The target is translation initiation factor IF-3 from Candidatus Peregrinibacteria, and the binder is a 69-residue minibinder.

Target sequence: MLLVTDGGAEVLSVEDALQRARGMEMDLIEVSPKADPPVVKIGDVGQHMYQVNKKEKKQRAHNKQTEVKTLRFGFRTDRHDLQRLMDRSKEFFAERHLVKFIVRLRGRELTNKSYAEEKLRSVVGGLQDVAEVEQEIKKQGNQFIVILRAKKK

Starting binder, the first template: RRRFRFFIRPFILEDGALRLRLFGEDGLSIIMSLRRARRLMRRFGFRNIDDFARRLLYVFYRELRRERQ

The structures and the effects of every change come from computation on the modelled interface, not from experiment.

The first variant carries three mutations: Met32 to Arg in the binder's third strand, and Arg36 to Lys and Leu40 to Met in its first helix. In the template, Met32 lightly touches the target's Asp27 and Val45, Arg36 packs on Asp27 and forms salt bridges with Asp27 and Asp44, and Leu40 grazes Val45 and Gly46. The variant is predicted to bind worse, so the template stays. The model finds no reliable placement for the new side chains, so the contacts cannot say which mutation is responsible.

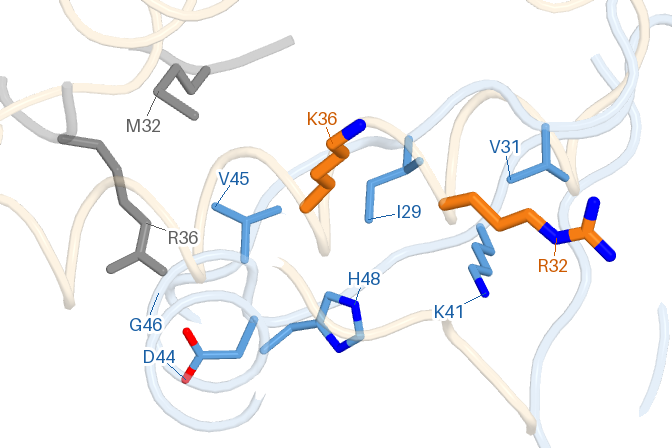
Met32 to Arg and Arg36 to Lys, with the old side chains in gray, the new ones in orange and target residues including Asp44 and Val45 in blue. In every panel, a dashed line is a polar contact in that particular model; the discussion ignores those that don't recur across predictions.

The next variant combines Ser29 to Ala and Ile31 to Glu, both in the third strand, with Leu56 to Ala in the second helix. Ser29 hydrogen-bonds to the target's Glu30 through its backbone and also through a further hydrogen bond; Ile31 packs on Leu18 and shares a backbone hydrogen bond with Leu28; Leu56 packs on Val45 and Met49. Predicted binding is about unchanged, and the template is kept. Both strand backbone bonds survive, but Glu31 no longer packs on Leu18 and Ala56 only brushes Met49. New packing by the binder's Ile30 and Met32 on Val45 may offset part of that loss.

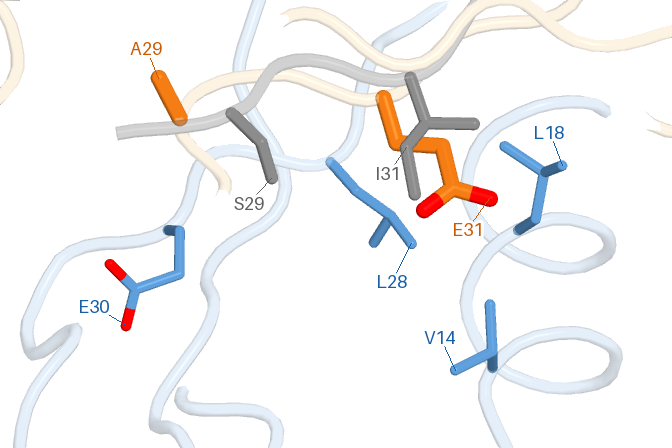
Ser29 to Ala and Ile31 to Glu, shown with the target's Leu18, Leu28 and Glu30.

Another variant also has Ser29 to Ala, now with Ile31 to Leu and Asp15 to Ser. Ser29 and Ile31 make the contacts just described, while Asp15, in a loop, has no steady contact with the target. By the model, this variant is about as likely to bind as the template, which remains in place. Leu31 keeps both the packing on the target's Leu18 and the backbone bond to Leu28, as expected when one oily side chain replaces another of the same size. Ala29 keeps its backbone bond to Glu30, and Ser15 just reaches Leu18.

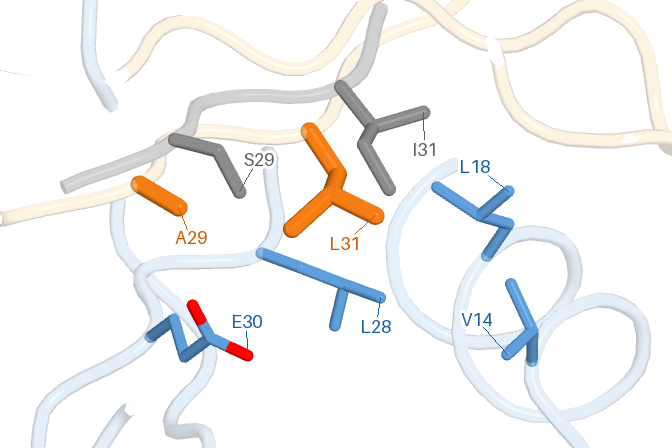
Ser29 to Ala and Ile31 to Leu, beside the target's Leu18, Leu28 and Glu30.

Here a single mutation is made, Phe60 to Glu in the second helix. Phe60 packs on the target's Ile29, Val45 and His48. The variant is predicted to bind better, and it becomes the new template. Glu60 still packs on all three residues and adds a hydrogen bond to His48. Since nothing else is changed, the predicted gain belongs to this mutation, probably because a polar, acidic side chain suits the polar histidine better than phenylalanine does.

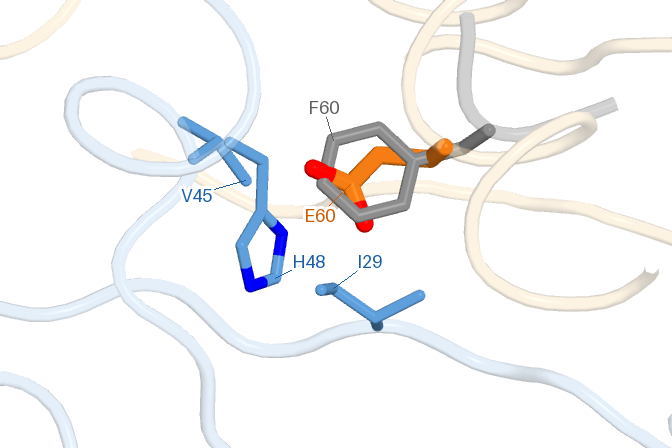
Phe60 to Glu, with the target's Ile29, Val45 and His48.

On this template, Ile30 to Val in the third strand is paired with Arg62 to Leu in the second helix. Ile30 makes slight contact with the target's Leu28 and Val45. Arg62 has a salt bridge with Glu56 but also lies near Lys55, which carries the same charge. The model predicts stronger binding, and the pair is carried forward. Val30 now packs on Ile29, and Leu62 lightly touches Val52. Relief from the repulsion at Lys55 may outweigh the lost salt bridge, though the two mutations are not separated.

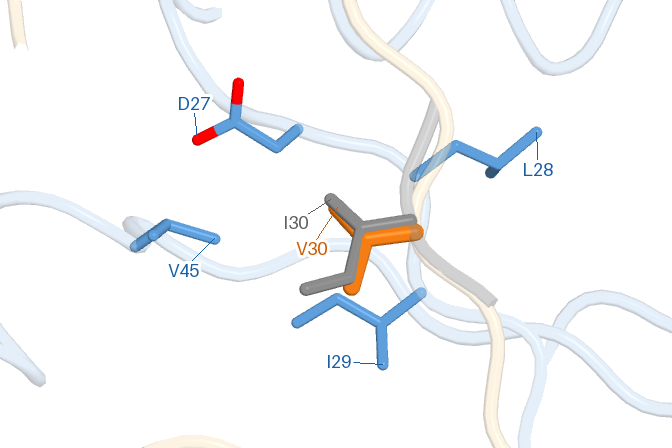
Ile30 to Val, near the target's Leu28, Ile29 and Val45.

The following variant has Arg21 to Ser and Phe46 to His, both in loops, and Tyr58 to Asp in the second helix. Arg21 forms a salt bridge with the target's Glu30, Phe46 packs on Met49, and Tyr58 lies at the edge of Glu56. The variant is predicted to bind far worse, and the template is unchanged. No dependable pose emerges, so no new contacts can be read. Losing a positive charge opposite Glu30 and placing a negative one near Glu56 are both plausible contributors.

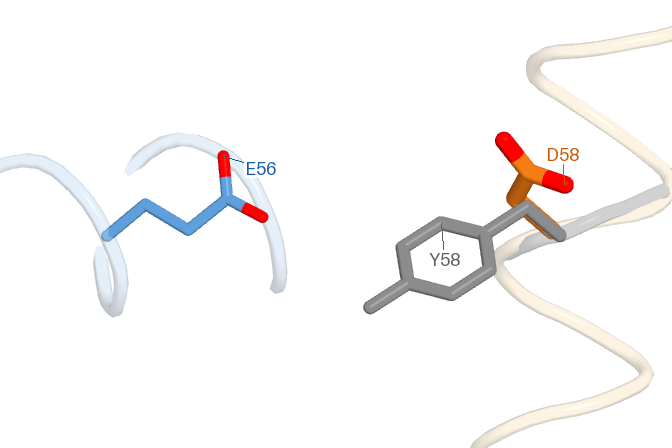
Tyr58 to Asp, with the target's Glu56.

Next come Arg2 to His and Leu22 to Arg, both in loops, and Ser29 to Ala in the third strand. Neither Arg2 nor Leu22 has a steady target contact, while Ser29 hydrogen-bonds to Glu30. Predicted binding is stronger, so all three mutations enter the template. Arg22 forms a salt bridge with the target's Glu30, packs on Glu30 and Pro33, and its backbone hydrogen-bonds to Lys100. His2 still touches nothing steadily, and Ala29 keeps only the backbone bond. The binder also shifts: its Phe4 now packs on Arg88, and Phe6 packs on Phe73 and pairs with Arg72 through the backbone, while Arg21 gives up its salt bridge with Glu30. The new charge pairing at Arg22 is a likely contributor, but the shift and the companion mutations prevent a firm assignment.

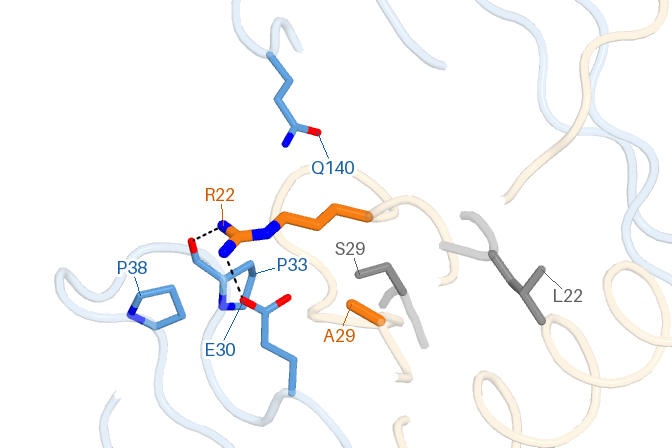
Leu22 to Arg and Ser29 to Ala, with target residues including Glu30 and Pro33.

Two loop mutations follow, Ile8 to Asp and Gly24 to Gln. Ile8 packs on the target's Thr70 and Arg72 and shares a backbone hydrogen bond with Thr70; the backbone of Gly24 hydrogen-bonds to Gln140. This variant is less likely to bind, by the model, and is not adopted. Asp8 packs on Thr70 alone, Gln24 merely grazes Gln140, and both backbone bonds are gone. Nearby, Phe6 loses its packing on Phe73 and Asp81, and Phe7 loses Lys69. The loss of these contacts fits the weaker prediction.

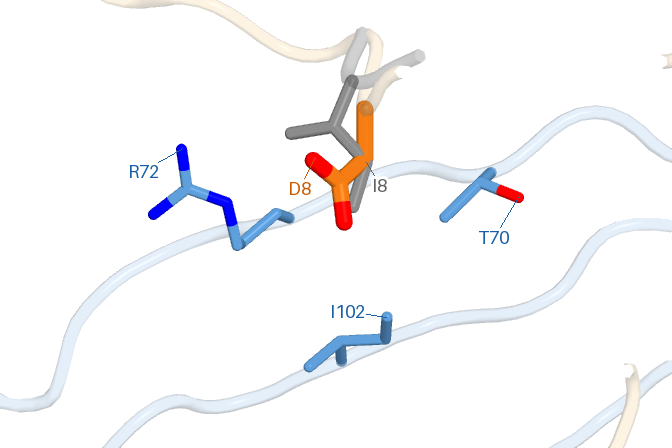
Ile8 to Asp, beside the target's Thr70 and Arg72.

Arg1 to Gln, near the chain's start, is then tried with Glu25 to Pro in a loop. Arg1 has no steady contact, whereas Glu25 packs on the target's Lys34 and forms a salt bridge with it. The pair is predicted to destabilize the complex, and the template holds. Gln1 remains without a steady contact, and Pro25 has none either. The binder shifts, so Phe4 and Phe6 lose contacts with Arg88, Arg72 and Phe73, while Val30, Phe46 and Glu60 gain some packing. Proline has no charge to offer Lys34, which may be part of the reason.

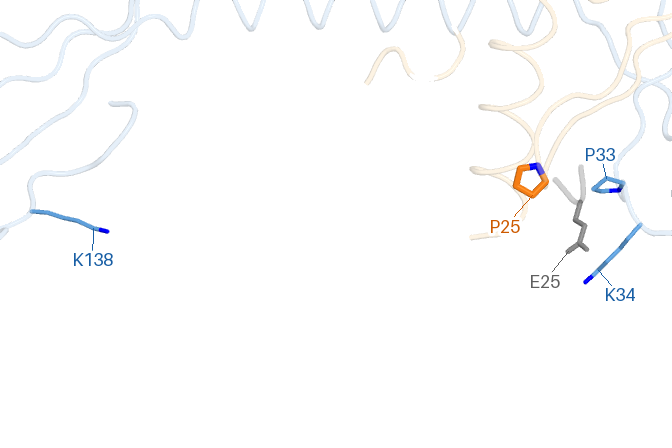
Glu25 to Pro, with the target's Pro33, Lys34 and Lys138.

Glu25 changes again in the next variant, this time to Arg, together with Arg55 to Ser in the second helix. Glu25 has its salt bridge with the target's Lys34. Arg55 hydrogen-bonds to Asn53 and to the backbone of Thr66, forms a salt bridge with Glu56 and packs on Gln65. Predicted binding is far weaker, and the template stands. Arg25 makes no steady contact and Ser55 only skims Met49. The small, neutral serine cannot replace arginine's charge, and arginine at 25 has the wrong sign for Lys34. Either could contribute, as could the shift that again costs Phe4 and Phe6 their contacts.

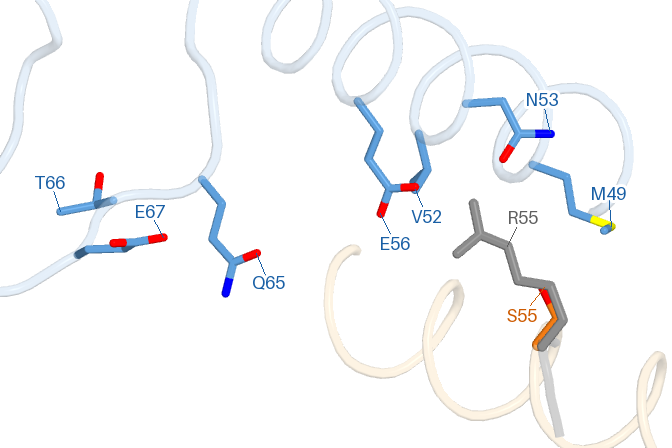
Arg55 to Ser, with target residues including Asn53, Glu56, Gln65 and Thr66.

A further variant joins Gly27 to Lys in a loop with Arg54 to Ala in the second helix. Gly27 barely meets the target's Glu30. Arg54 packs on Glu67 and shares a backbone hydrogen bond with Val68, although it sits near the like-charged Lys69. The model expects worse binding, and the mutations are dropped. Lys27 makes only faint contact with Glu30, Val31 and Pro33, while Ala54 has no steady contact at all. Asp26 gains a salt bridge with Lys34, but Phe4 and Phe6 again lose their hold. The loss of Arg54's contacts is a reasonable partial explanation.

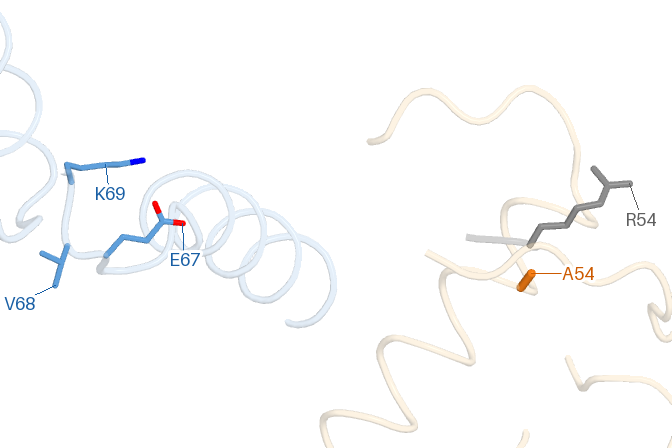
Arg54 to Ala, with the target's Glu67, Val68 and Lys69.

Now Asp15 to Asn, in a loop, is combined with Ala29 to Ser, which restores the starting residue in the third strand. Asp15 has no steady contact, and Ala29 holds the target's Glu30 by a backbone hydrogen bond. The variant is predicted to bind better and becomes the template. Ser29 keeps the backbone bond and also packs on Glu30, while Asn15 still lacks a steady contact; elsewhere, Arg36 stops packing on Met26. Serine's polarity may suit Glu30, but the contact changes are small and do not fully explain the gain.

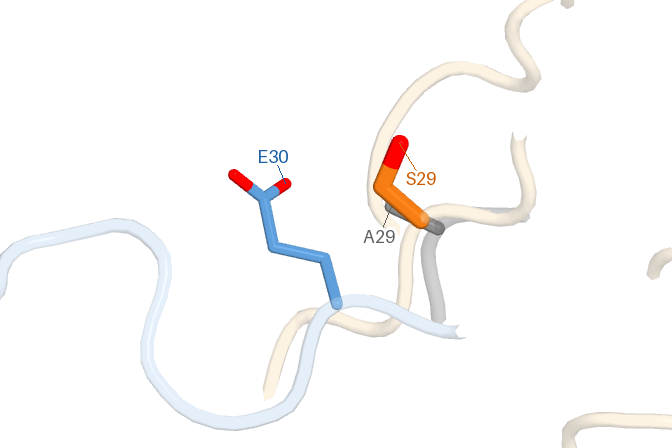
Ala29 to Ser, facing the target's Glu30.

Met32 to Lys in the third strand and Arg54 to Tyr in the second helix make up the next variant. Met32 packs on the target's Asp27 and Val45; Arg54 packs on Glu67 and has its backbone bond to Val68. This pair is predicted to bind far worse, and the template is retained. With no trustworthy placement for either new residue, the cause stays open, though a charged lysine is a poor match for the oily Val45.

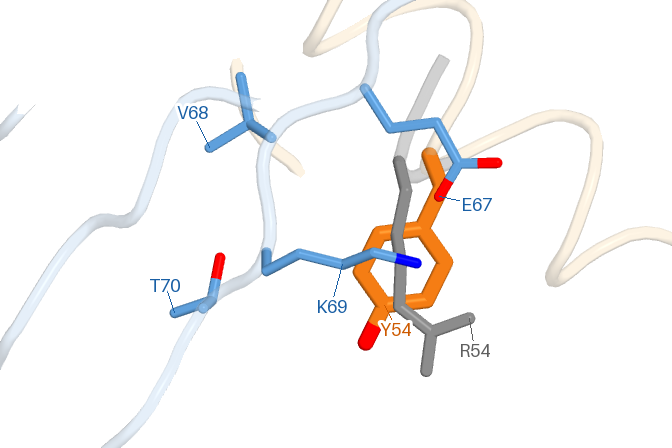
Arg54 to Tyr, with target residues including Glu67, Val68 and Lys69.

In another variant, Phe6 to Tyr in a loop accompanies Glu63 to Arg in the second helix. Phe6 packs on the target's Leu71, Phe73, Asp81 and Leu85 and pairs with Arg72 through the backbone; Glu63 packs on His48. By the model, the variant is less likely to bind, so it is set aside. Tyr6 keeps Leu71, Leu85 and the backbone bond but loses Phe73 and Asp81. Arg63 packs on Ile29 and His48 yet comes close to Lys41, and that like charge may count against it. Arg19 also loses its salt bridge with Glu30, and Phe4 and Phe7 lose some packing. The two mutations' shares cannot be told apart.

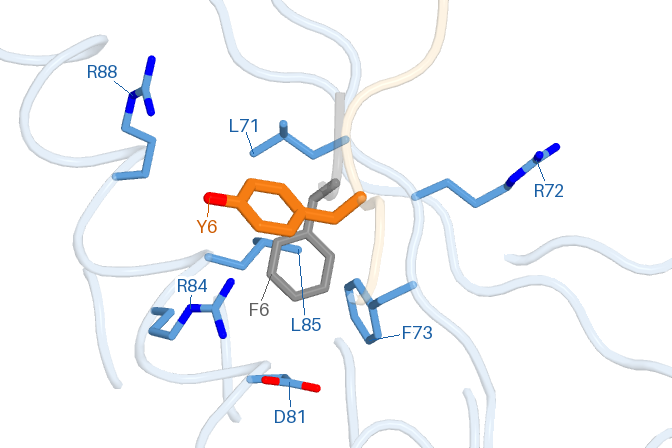
Phe6 to Tyr, among target residues including Leu71, Phe73, Asp81 and Leu85.

Two neighbors in the second helix change next: Leu57 to Thr and Tyr58 to Lys. Leu57 packs on the target's Val68, and Tyr58 packs on Thr66, Glu67 and Leu98. The model predicts a large loss of binding, and the template remains. The new residues have no settled position. Both replacements are less oily than the originals, which probably suits Val68 and Leu98 poorly.

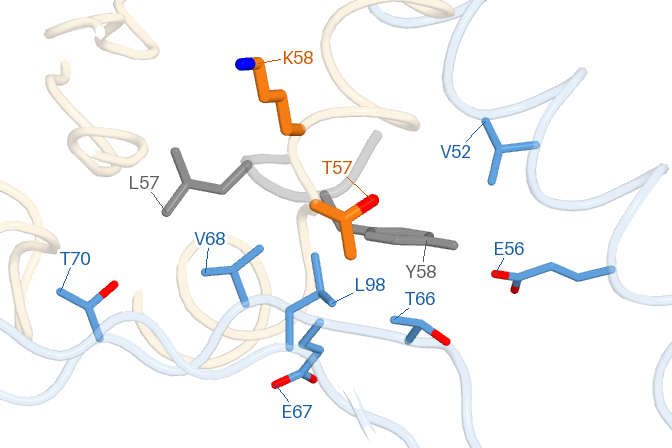
Leu57 to Thr and Tyr58 to Lys, with target residues including Thr66, Glu67, Val68 and Leu98.

The variant after that takes Phe7 to Ile in a loop, Met32 to Tyr in the third strand and Arg54 to Gly in the second helix. Phe7 packs on the target's Lys69, Leu71 and Phe92, Met32 on Asp27 and Val45, and Arg54 on Glu67, with its backbone bond to Val68. The complex is predicted to be strongly destabilized, and none of the three is kept. Again the modelled pose is too uncertain to interpret. Isoleucine lacks the aromatic ring that phenylalanine offers Phe92, and glycine has no side chain to meet Glu67, but blame cannot be divided.

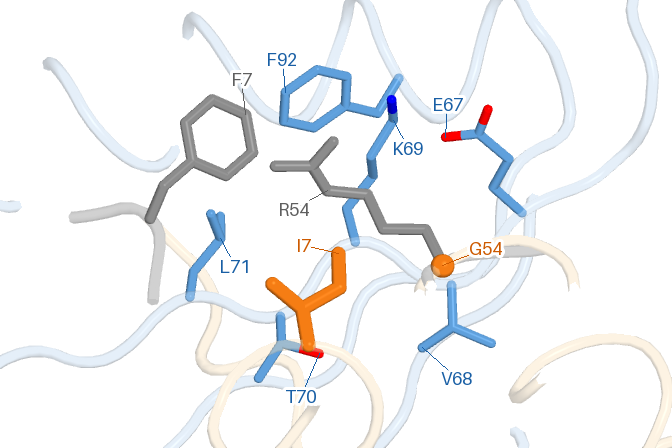
Phe7 to Ile and Arg54 to Gly, with target residues including Glu67, Val68, Leu71 and Phe92.

Finally, Arg5 to Tyr in a loop is combined with Ser29 to Ala in the third strand. Arg5 forms a salt bridge with the target's Asp81, and Ser29 packs on Glu30 while holding it by a backbone bond. Predicted binding is much weaker, and the template is unchanged. Tyr5 finds no steady contact, and Ala29 keeps just the backbone bond. The binder shifts, and Phe4 no longer packs on Leu71, Leu85 or Arg88; new contacts by Asp26 and Glu60 do not make up for this. Losing the positive charge opposite Asp81 is a likely factor.

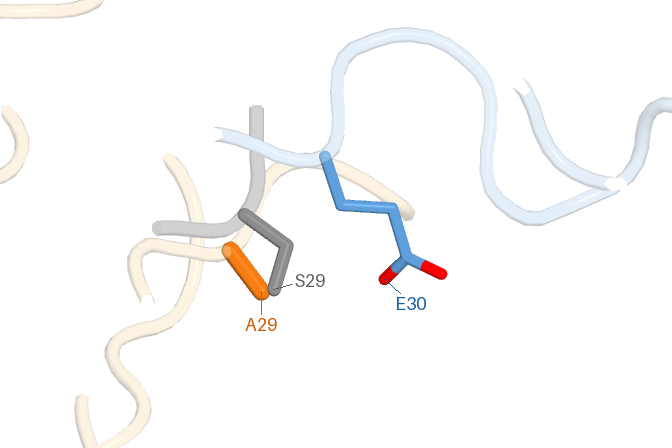
Ser29 to Ala, facing the target's Glu30.

The best design is therefore the template set by Asp15 to Asn and Ala29 to Ser. It differs from the starting binder by Arg2 to His, Asp15 to Asn, Leu22 to Arg, Ile30 to Val, Phe60 to Glu and Arg62 to Leu, and it is predicted to bind far better.

Final binder: RHRFRFFIRPFILENGALRLRRFGEDGLSVIMSLRRARRLMRRFGFRNIDDFARRLLYVEYLELRRERQ

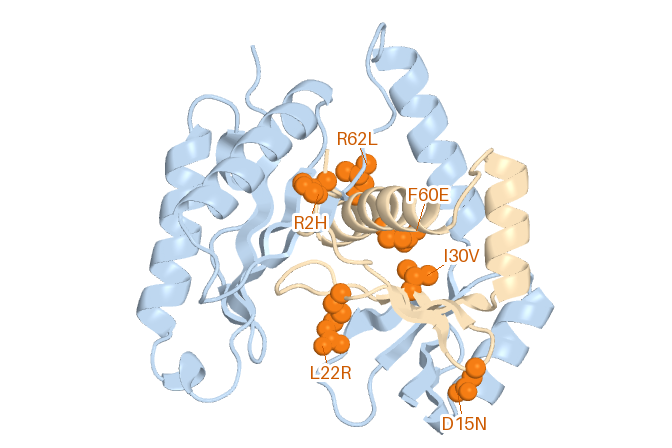
The whole final complex, with the target in pale blue, the binder in pale orange and the side chains that differ from the start as orange spheres.

For this target, the predictions favor a binder that matches oily patches with oily side chains and charged residues with opposite charges. Near the binder's start, Phe4, Phe6 and Phe7 cover the target's Leu71, Phe73, Leu85 and Phe92, and Ile8 packs beside Thr70. Aromatic or oily residues look best here, and Arg5 adds a positive charge for Asp81. In the second helix, Leu56, Leu57 and Tyr58 meet Val45, Met49, Val68 and Leu98. Replacing Leu57 and Tyr58 together is costly, whereas Leu56 to Ala is tolerated in its one combination.

Positive side chains suit the acidic spots: Arg19 and Arg22 at Glu30, Arg36 at Asp27 and Asp44, and Arg55 at Glu56. Glu25 plays the opposite role at Lys34. Position 60 gives the clearest lesson, because glutamate beats phenylalanine there with nothing else changed. Leucine at position 62 and valine at 30 arrive together in a better variant, so their separate worth is unknown.

Other positions call for caution. Met32 does poorly as arginine, lysine or tyrosine, and Arg54 as alanine, tyrosine or glycine, but always alongside other mutations. Position 31 accepts leucine or even glutamate without a clear change. Serine at 29 appears at least as good as alanine, though its effect is never isolated. The predictions advise against reversing a charge that faces an opposite one, placing arginine near Lys41 or Lys55, and disturbing the phenylalanines near the binder's start.